The binder, a nanobody, covered a stretch of β-strand and neighbouring helix on a bacterial DUF503 domain-containing protein, a surface that mixes acidic side chains with aromatic and aliphatic ones. Nothing was assayed: all structures and effects on binding were predicted by a model.

Target sequence: MIVGIMTVELYISGATTLKEKRRVLKSIIDRIRSKYNVSISEVDNQDLWQRATLGVAAVSNETSHVSRMLDTVIRTIENNGEADLVDYSIEIL

Starting nanobody: QVQLVESGGALVQPGGSLRLSCAASGFTIDGKLTRWYRQAPGKEREWVAGMGIVNGKISYEDSVKGRFTISRDDARNTVYLQMNSLKPEDTAVYYCNVRDWGSYWGQGTQVTVSS

In silico complex, binder last:
């Protein structure tokens, strides 16, 4: 069993309330959940209006499959356009 | 060997301009997430600007938007930060960073904005 985790740091340009941030994050999270077999949620920086930290987890029997899935997820998040990608990191457990 | 070297930091008056460079060696920056960070004395390091994985998508922290411009020269394997309309609050050590599976940092270049 191969487990991959990804941490994603986002910047929400122009957001001035938590409500605006939550709307952006819900859009991103819902899209990822609908397209990919991964677990995703906000895992840090819940109090910040313009920052968000998402956690993503994937499981497979092959490292290459987990890696491609997480790489595809990060590219989809970047293409969303509602948030800017600040950083990401991937760890295979 | 893998290395990032920032240059171009200087003392400049408010309203002035600077261009920072970050030269990469030992790897190519094309297709990788590239960023500028800055750290003022006594503060946490903060993200300033980035160039993304997909088609080099550009993004800025709101306080520098319209004043700073990130760019990349693939032939020189170098990332730039053009800083215009500089303010005293822009005073910091500026770091370049490249992310792939690893994370690579330069040693930083000092920018001081003071009259």

Numbering runs sequentially along each chain, not by an antibody scheme. At the start, the binder's CDR1 and CDR3 loops met the target strand around Asp87, CDR2 lay against the target helix bearing Glu78, and the framework reached target Tyr11 and Ser13.

## Candidate 1

The binder received tyrosine in place of Arg35 and valine in place of Gly52. Arg35 had formed a salt bridge with target Asp87 and a hydrogen bond to the backbone of target Val86, while Gly52 had grazed target Glu78. The predicted verdict was greatly reduced binding relative to the start. The variant could not be placed reliably; lost charge pairing or added bulk may have been responsible.

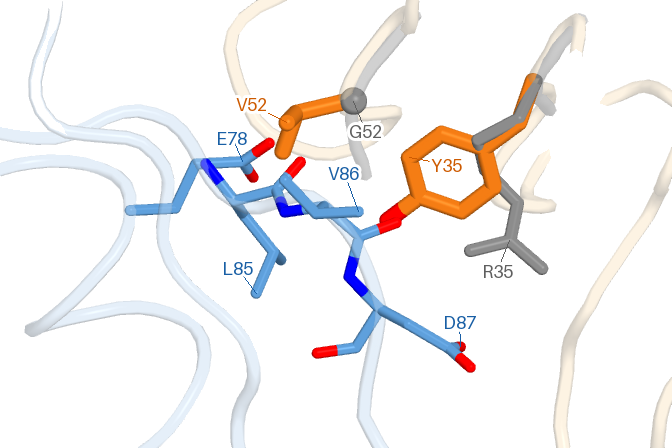
Tyrosine in place of Arg35 and valine in place of Gly52, overlaid on the earlier pose, with old side chains gray, new ones orange, and target Glu78, Val86 and Asp87 blue. Throughout, dashed lines are the polar contacts of just the one model drawn; a bond that most other predictions lack is treated as absent in the text.

## Candidate 2

The only mutation was asparagine in place of Gly52, the CDR2 residue that brushed target Glu78. Predicted binding strength seemed far lower than for the start. No dependable complex emerged, so the cause was unclear, although a side chain here may have fitted poorly among the original neighbours.

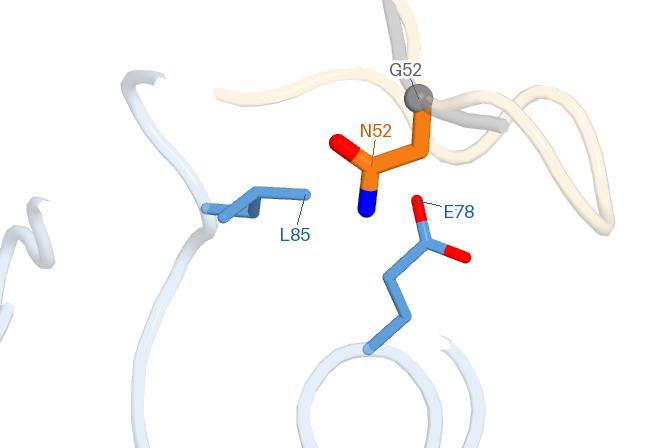
Asparagine in place of Gly52, near target Glu78 and Leu85.

## Candidate 3

Asparagine in place of Gly52, beside target Glu78, was now paired with lysine in place of Arg35, the partner of target Val86 and Asp87. The prediction: a better binder, and both mutations were carried forward.

Lys35 kept the salt bridge and backbone hydrogen bond, and Asn52 rested against target Glu78. Binder Ile53 also settled against that glutamate, while binder Val54 lost its backbone bond to it, and binder Ser59 gained a hydrogen bond to target Asp84. Only position 35 differed from candidate 2, so lysine was favored over arginine alongside Asn52, perhaps because its smaller charged group let the interface adjust.

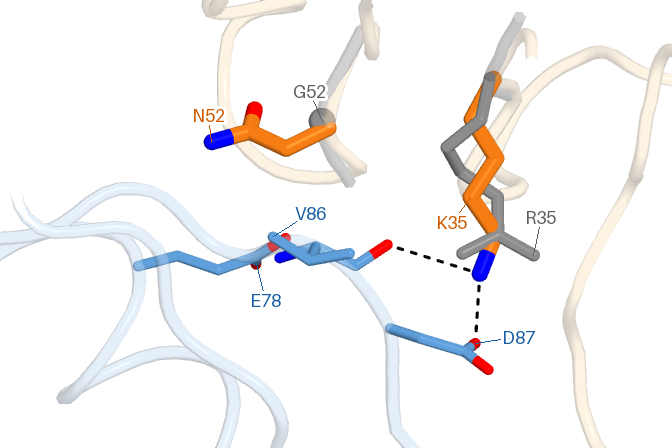
Lysine in place of Arg35 and asparagine in place of Gly52, with target Glu78, Val86 and Asp87.

## Candidate 4

This candidate had tyrosine in place of Ile53, which had touched target Glu78 and Tyr88, and alanine in place of Arg99. That CDR3 arginine had paired with target Asp87, hydrogen-bonded to the target Tyr88 backbone and lain against target Tyr88 and Ser89. Per the model, binding moved sharply downward from the best design so far. The pose was uncertain. Alanine cannot supply arginine's polar contacts, but the bulky tyrosine may also have interfered.

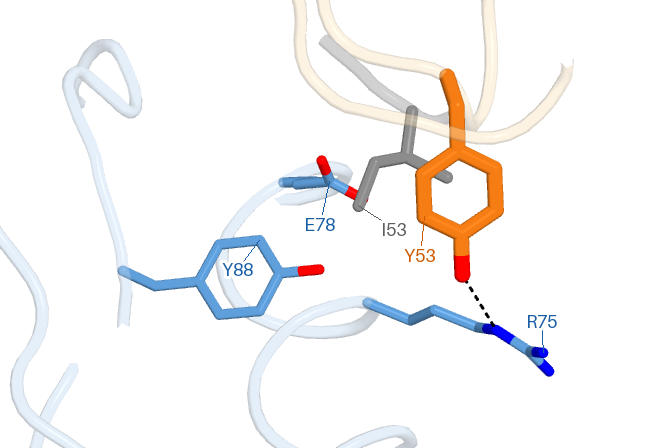
Tyrosine in place of Ile53, with target Arg75, Glu78 and Tyr88.

## Candidate 5

The mutations were phenylalanine in place of Ile29 and serine in place of each of Lys32, Val54 and Asp100. Val54 had leaned on target Arg75 and Glu78, Asp100 had skimmed target Tyr88, and the others had made no lasting contact. With these in place, the target was predicted to be engaged better than by candidate 3, and all four were kept.

None of the new residues touched the target consistently, but CDR2 changed its contacts. Binder Asn52 and Asn55 gained hydrogen bonds to target Glu78, and binder Lys57 to its backbone, while binder Ile53 released target Glu78 and Tyr88. An indirect effect on loop shape seemed plausible, though no single mutation could be credited.

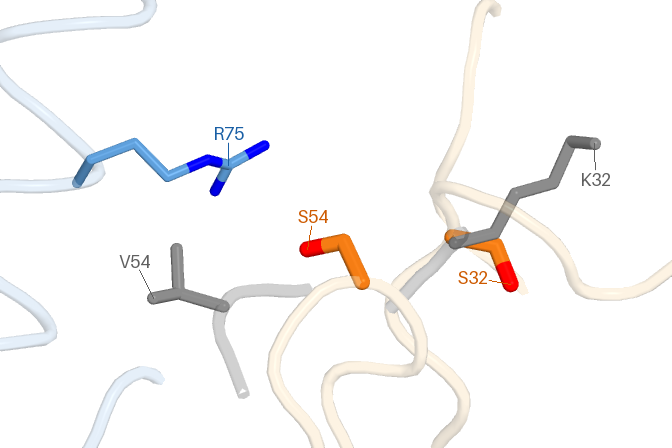
Serine in place of Val54 and of Lys32, with target Arg75 and the old binder overlaid on the new pose.

## Candidate 6

The binder took arginine in place of Lys35, glycine in place of both Asn52 and Asn55, and threonine in place of Ile58. Lys35 had held target Val86 and Asp87, both asparagines had bonded to target Glu78, and Ile58 had lacked a regular partner. The computed verdict was much weaker binding than for candidate 5. Arg35 preserved the strand contacts, but the glycines gave up the bonds to target Glu78, and binder Ser59 lost its bond to target Asp84. These losses may have contributed together.

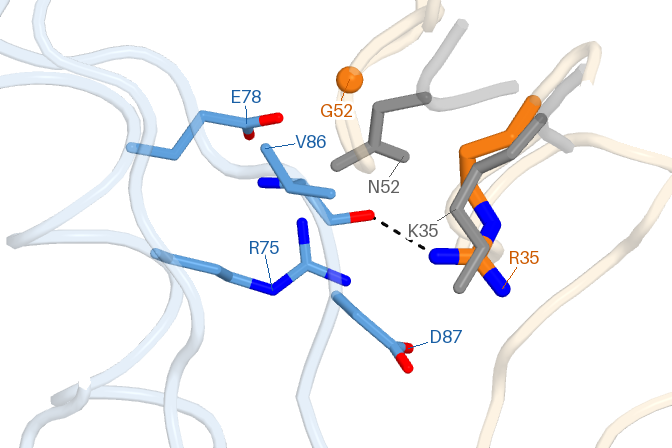
Arginine in place of Lys35 and glycine in place of Asn52, with target Arg75, Glu78, Val86 and Asp87.

## Candidate 7

Aspartate in place of Ser59 altered a residue that had hydrogen-bonded to target Asp84. Modelled binding strength seemed far lower than for the best design so far. No trustworthy pose was obtained, but repulsion between neighbouring carboxylates was a likely cause.

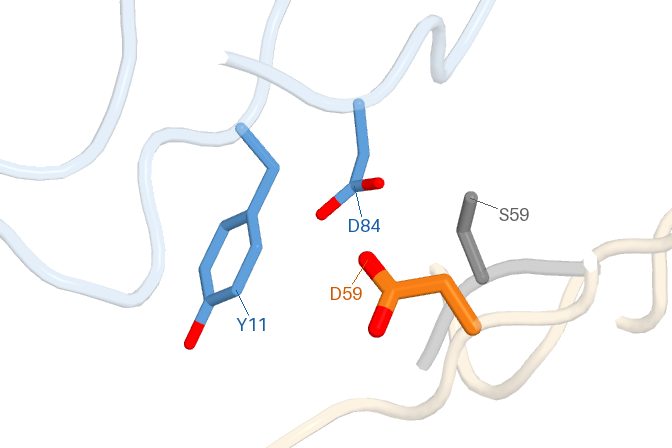
Aspartate in place of Ser59, with target Tyr11 and Asp84.

## Candidate 8

Isoleucine in place of Lys35 and tyrosine in place of Arg99 changed the residues that had formed salt bridges with target Asp87. The prediction: a much worse binder. Its placement was unresolved, and the acidic strand had presumably lost the positive charge that complemented it.

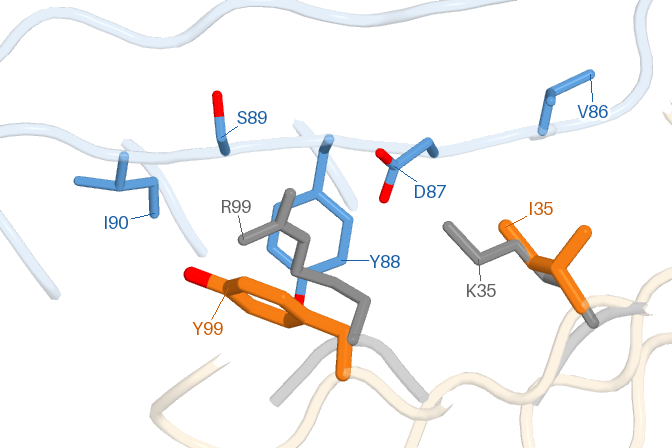
Tyrosine in place of Arg99 and isoleucine in place of Lys35, overlaid on the earlier pose beside target Val86 through Ile90.

## Candidate 9

This candidate carried arginine in place of Lys35, the partner of target Val86 and Asp87, and aspartate in place of Ser54, which had no stable contact. Per the model, binding fell steeply from the best design so far.

Arg35 retained the strand contacts. Asp54 formed a salt bridge with target Arg75 but sat near the like-charged target Glu78, to which binder Asn55 and Lys57 no longer bonded. Repulsion may have outweighed the new bridge, although the arginine could also have been costly, as candidates 2 and 3 suggested.

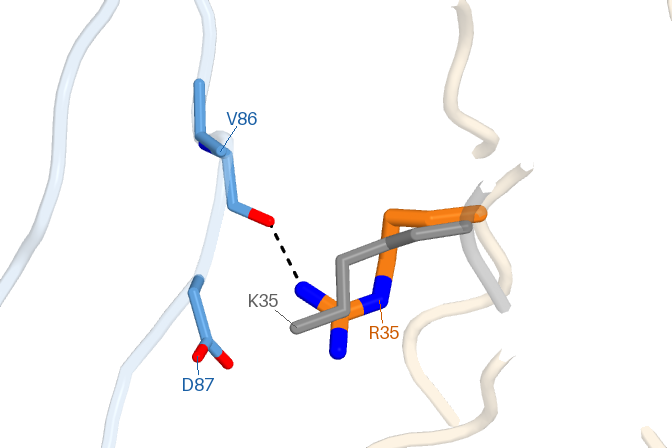
Arginine in place of Lys35, with target Val86 and Asp87.

## Candidate 10

The mutations were tyrosine in place of Leu33, aspartate in place of Asn52, asparagine in place of Lys57 and histidine in place of Ser59. Leu33 had nestled against target Leu85 and Tyr88, Asn52 and Lys57 had bonded to target Glu78, and Ser59 to target Asp84. In the model, the target was engaged far worse than by the best design so far. Without a reliable structure, crowding at the strand and repulsion from target Glu78 remained conjectures.

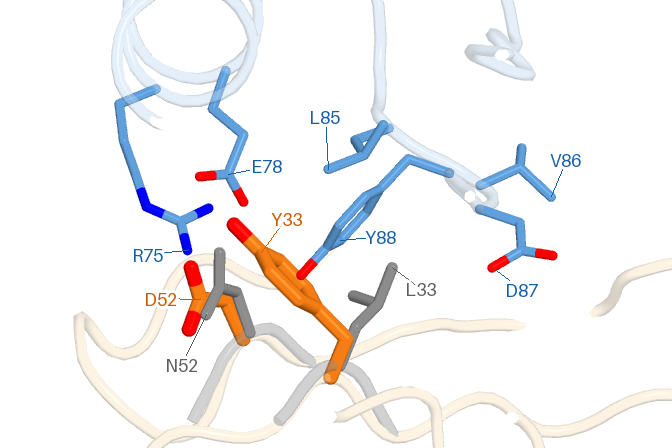
Tyrosine in place of Leu33 and aspartate in place of Asn52, overlaid on the earlier pose near target Glu78, Leu85 and Tyr88.

## Candidate 11

Tryptophan in place of Leu33 changed only the residue lying against target Leu85 and Tyr88. The predicted verdict was greatly reduced binding. New contacts could not be assigned, but the indole ring was probably too large for a hydrophobic space that accommodated leucine.

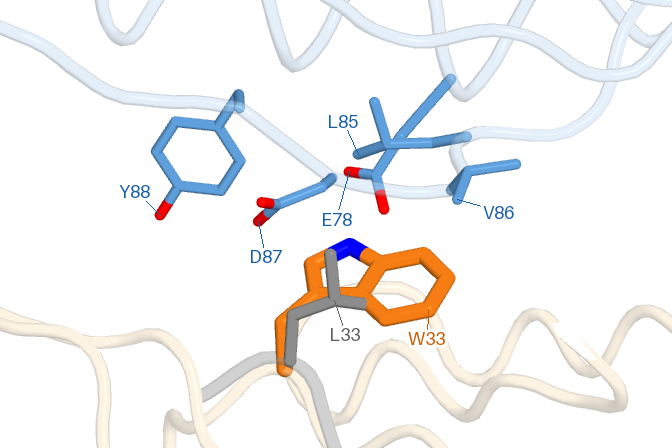
Tryptophan in place of Leu33, overlaid on the earlier pose with target Glu78 and Leu85 through Tyr88.

## Candidate 12

Glutamine in place of Asn52 and leucine in place of Lys57 replaced hydrogen-bond partners of target Glu78. Computed binding strength seemed lower than for the best design so far. Gln52 only grazed target Glu78 and Leu85, Leu57 made no persistent contact, and binder Ser59 lost its bond to target Asp84. The longer amide may have been poorly positioned, and leucine's side chain cannot donate a hydrogen bond.

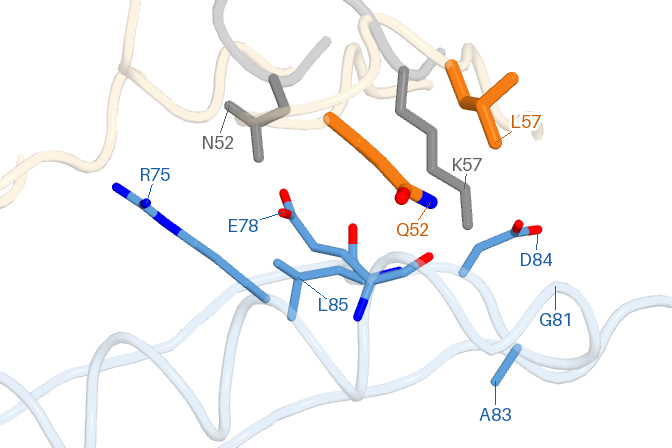
Glutamine in place of Asn52 and leucine in place of Lys57, with target Glu78, Asp84 and Leu85.

## Candidate 13

The binder received lysine in place of Leu33, arginine in place of Lys35, tyrosine in place of Asn52 and methionine in place of Arg99. Asn52 had bonded to target Glu78, and the others had covered target Leu85 through Ser89. The prediction: a far worse binder. No credible pose was found; burial of a charge, added bulk and a lost salt bridge were all possible causes.

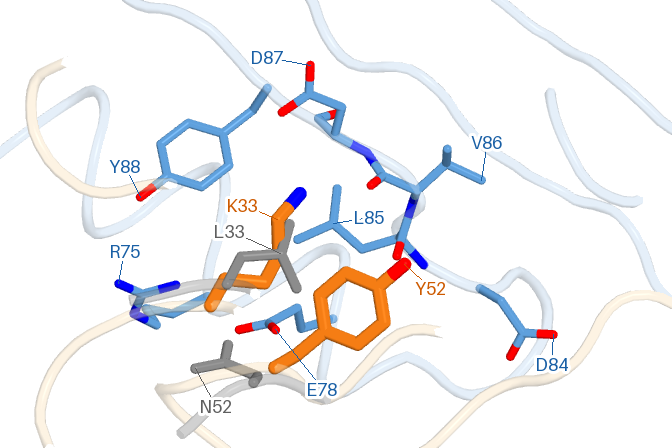
Tyrosine in place of Asn52 and lysine in place of Leu33, overlaid on the earlier pose near target Glu78, Leu85 and Tyr88.

## Candidate 14

This candidate combined valine in place of Leu33, glycine in place of Ser54, and glutamate in place of both Lys57 and Arg99. Leu33 and Arg99 had gripped the target strand, Lys57 had reached the target Glu78 backbone, and Ser54 had lacked a firm contact. Per the model, binding dropped far below that of the best design so far. The geometry was uncertain, but the new glutamates may have been repelled by the acidic surface.

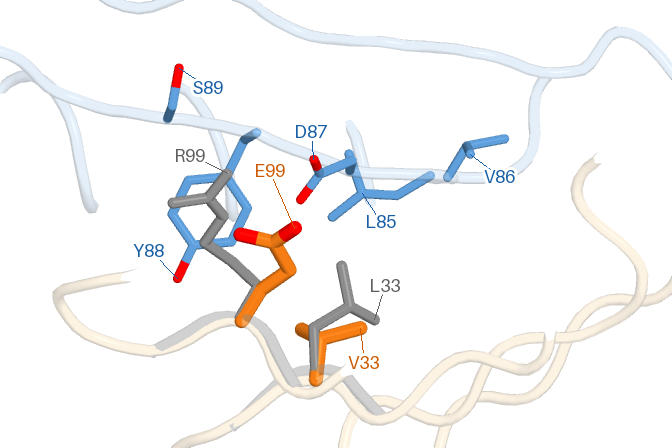
Glutamate in place of Arg99 and valine in place of Leu33, overlaid on the earlier pose beside target Leu85 through Ser89.

## Candidate 15

Tryptophan in place of Asn52 and leucine in place of Arg99 exchanged partners of target Glu78 and Asp87, respectively. With these in place, predicted engagement was much poorer than for the best design so far. The model settled on no clear arrangement, and the hydrophobic replacements probably suited the target's carboxylates poorly.

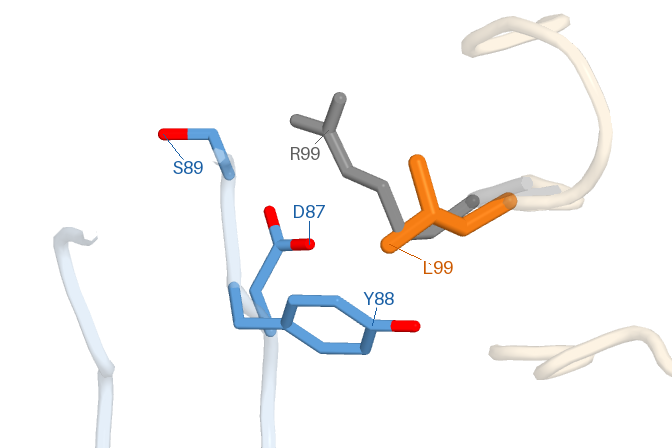
Leucine in place of Arg99, with target Asp87, Tyr88 and Ser89.

## Candidate 16

Glycine in place of Ser59 changed the residue that had hydrogen-bonded to target Asp84. The computed verdict was essentially unchanged binding, and the mutation was not kept. Gly59 scarcely reached target Asp84, and binder Lys57 lost its bond to the target Glu78 backbone. The serine's bond therefore seemed dispensable, suggesting that candidate 7 had suffered from the added carboxylate.

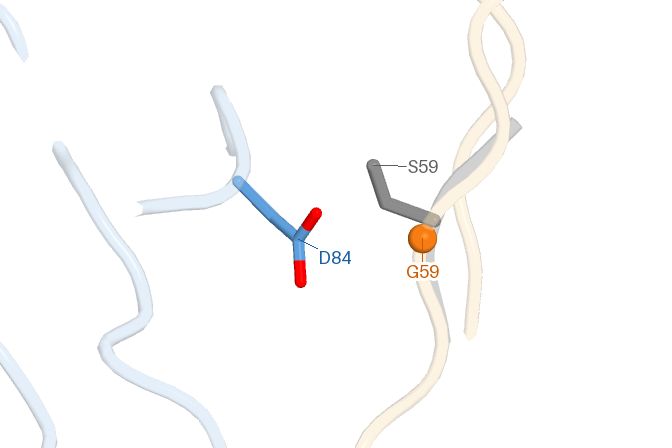
Glycine in place of Ser59, with target Asp84.

## Candidate 17

Alanine in place of Leu33, which had touched target Leu85 and Tyr88, accompanied tyrosine in place of Asn55, which had bonded to target Glu78. The prediction: a much weaker binder than the best design so far. It could not be positioned with confidence. Alanine may have left a hydrophobic gap, or tyrosine may have disturbed CDR2.

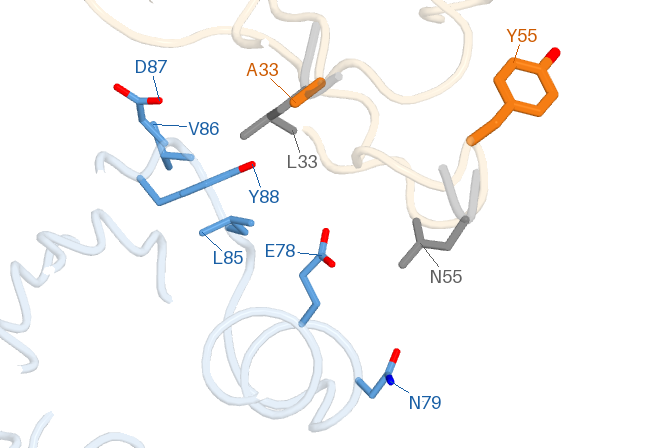
Alanine in place of Leu33 and tyrosine in place of Asn55, overlaid on the earlier pose near target Glu78, Asn79, Leu85 and Tyr88.

## Candidate 18

The sole mutation was threonine in place of Ile58, which had made no sustained target contact. Per the model, binding moved upward from candidate 5, and the mutation was kept.

Thr58 likewise had no regular partner. Binder Ile53 regained its backbone bond to target Glu78 and its packing against target Glu78 and Tyr88, while binder Asn52, Asn55 and Lys57 lost their hydrogen bonds to that glutamate. CDR2 may have resettled, but this exchange did not clearly explain the gain. In candidate 6, the accompanying mutations had apparently masked any benefit.

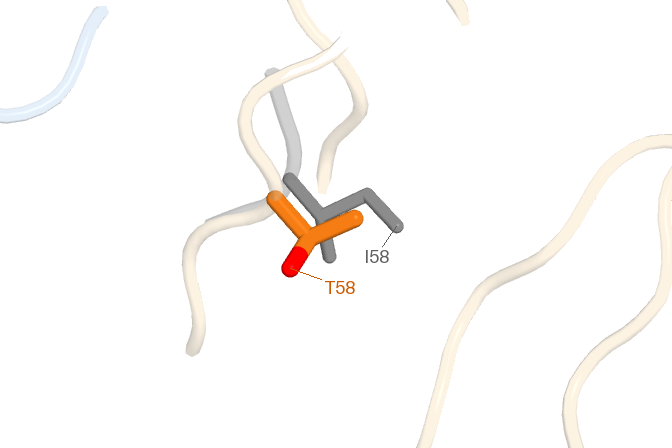
Threonine in place of Ile58, with no target residue near enough to be drawn.

## The resulting design

Candidate 18 was the best overall, with a confidently modelled interface and far better predicted binding than the start. It carried Phe29, Ser32, Lys35, Asn52, Ser54, Thr58 and Ser100.

Final nanobody: QVQLVESGGALVQPGGSLRLSCAASGFTFDGSLTKWYRQAPGKEREWVAGMNISNGKTSYEDSVKGRFTISRDDARNTVYLQMNSLKPEDTAVYYCNVRSWGSYWGQGTQVTVSS

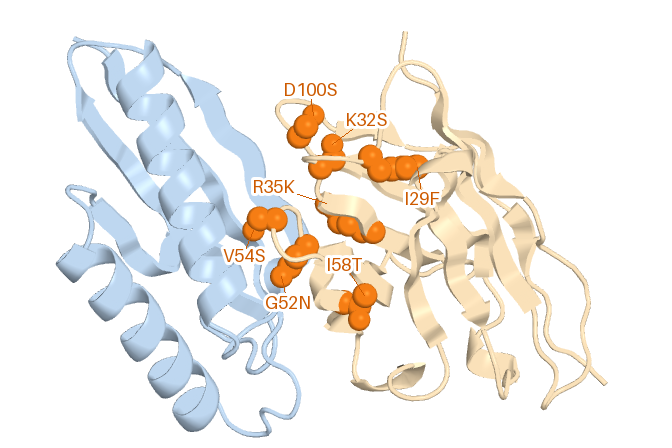
The whole final complex, with the target pale blue, the binder pale orange and side chains that differ from the start as orange spheres.

The predictions favored positive charge facing target Asp87, supplied by binder Arg99 and, alongside Asn52, by lysine rather than arginine at position 35. Every candidate lacking Arg99 fared far worse, although it was never mutated alone. Against target Leu85 and Tyr88, they favored a medium-sized hydrophobic residue, binder Leu33.

Around target Glu78 and Asn79, the favored CDR2 combined Ile53 with compact, neutral polar residues: Asn52, Ser54 and Asn55, with Thr58 helping without a steady contact. Binder Trp101 covered target Ser67, Ile90 and Ile92, and binder Trp47, Glu61, Asp62 and Lys65 held the region around target Tyr11 and Ser13, but their importance went untested.

The predictions argued against tryptophan at binder position 33, an acid at position 59 and, less directly, acidic or bulky residues near target Glu78. Overall, they favored a binder that preserved its charge pairing along the strand and made modest changes in the surrounding loops.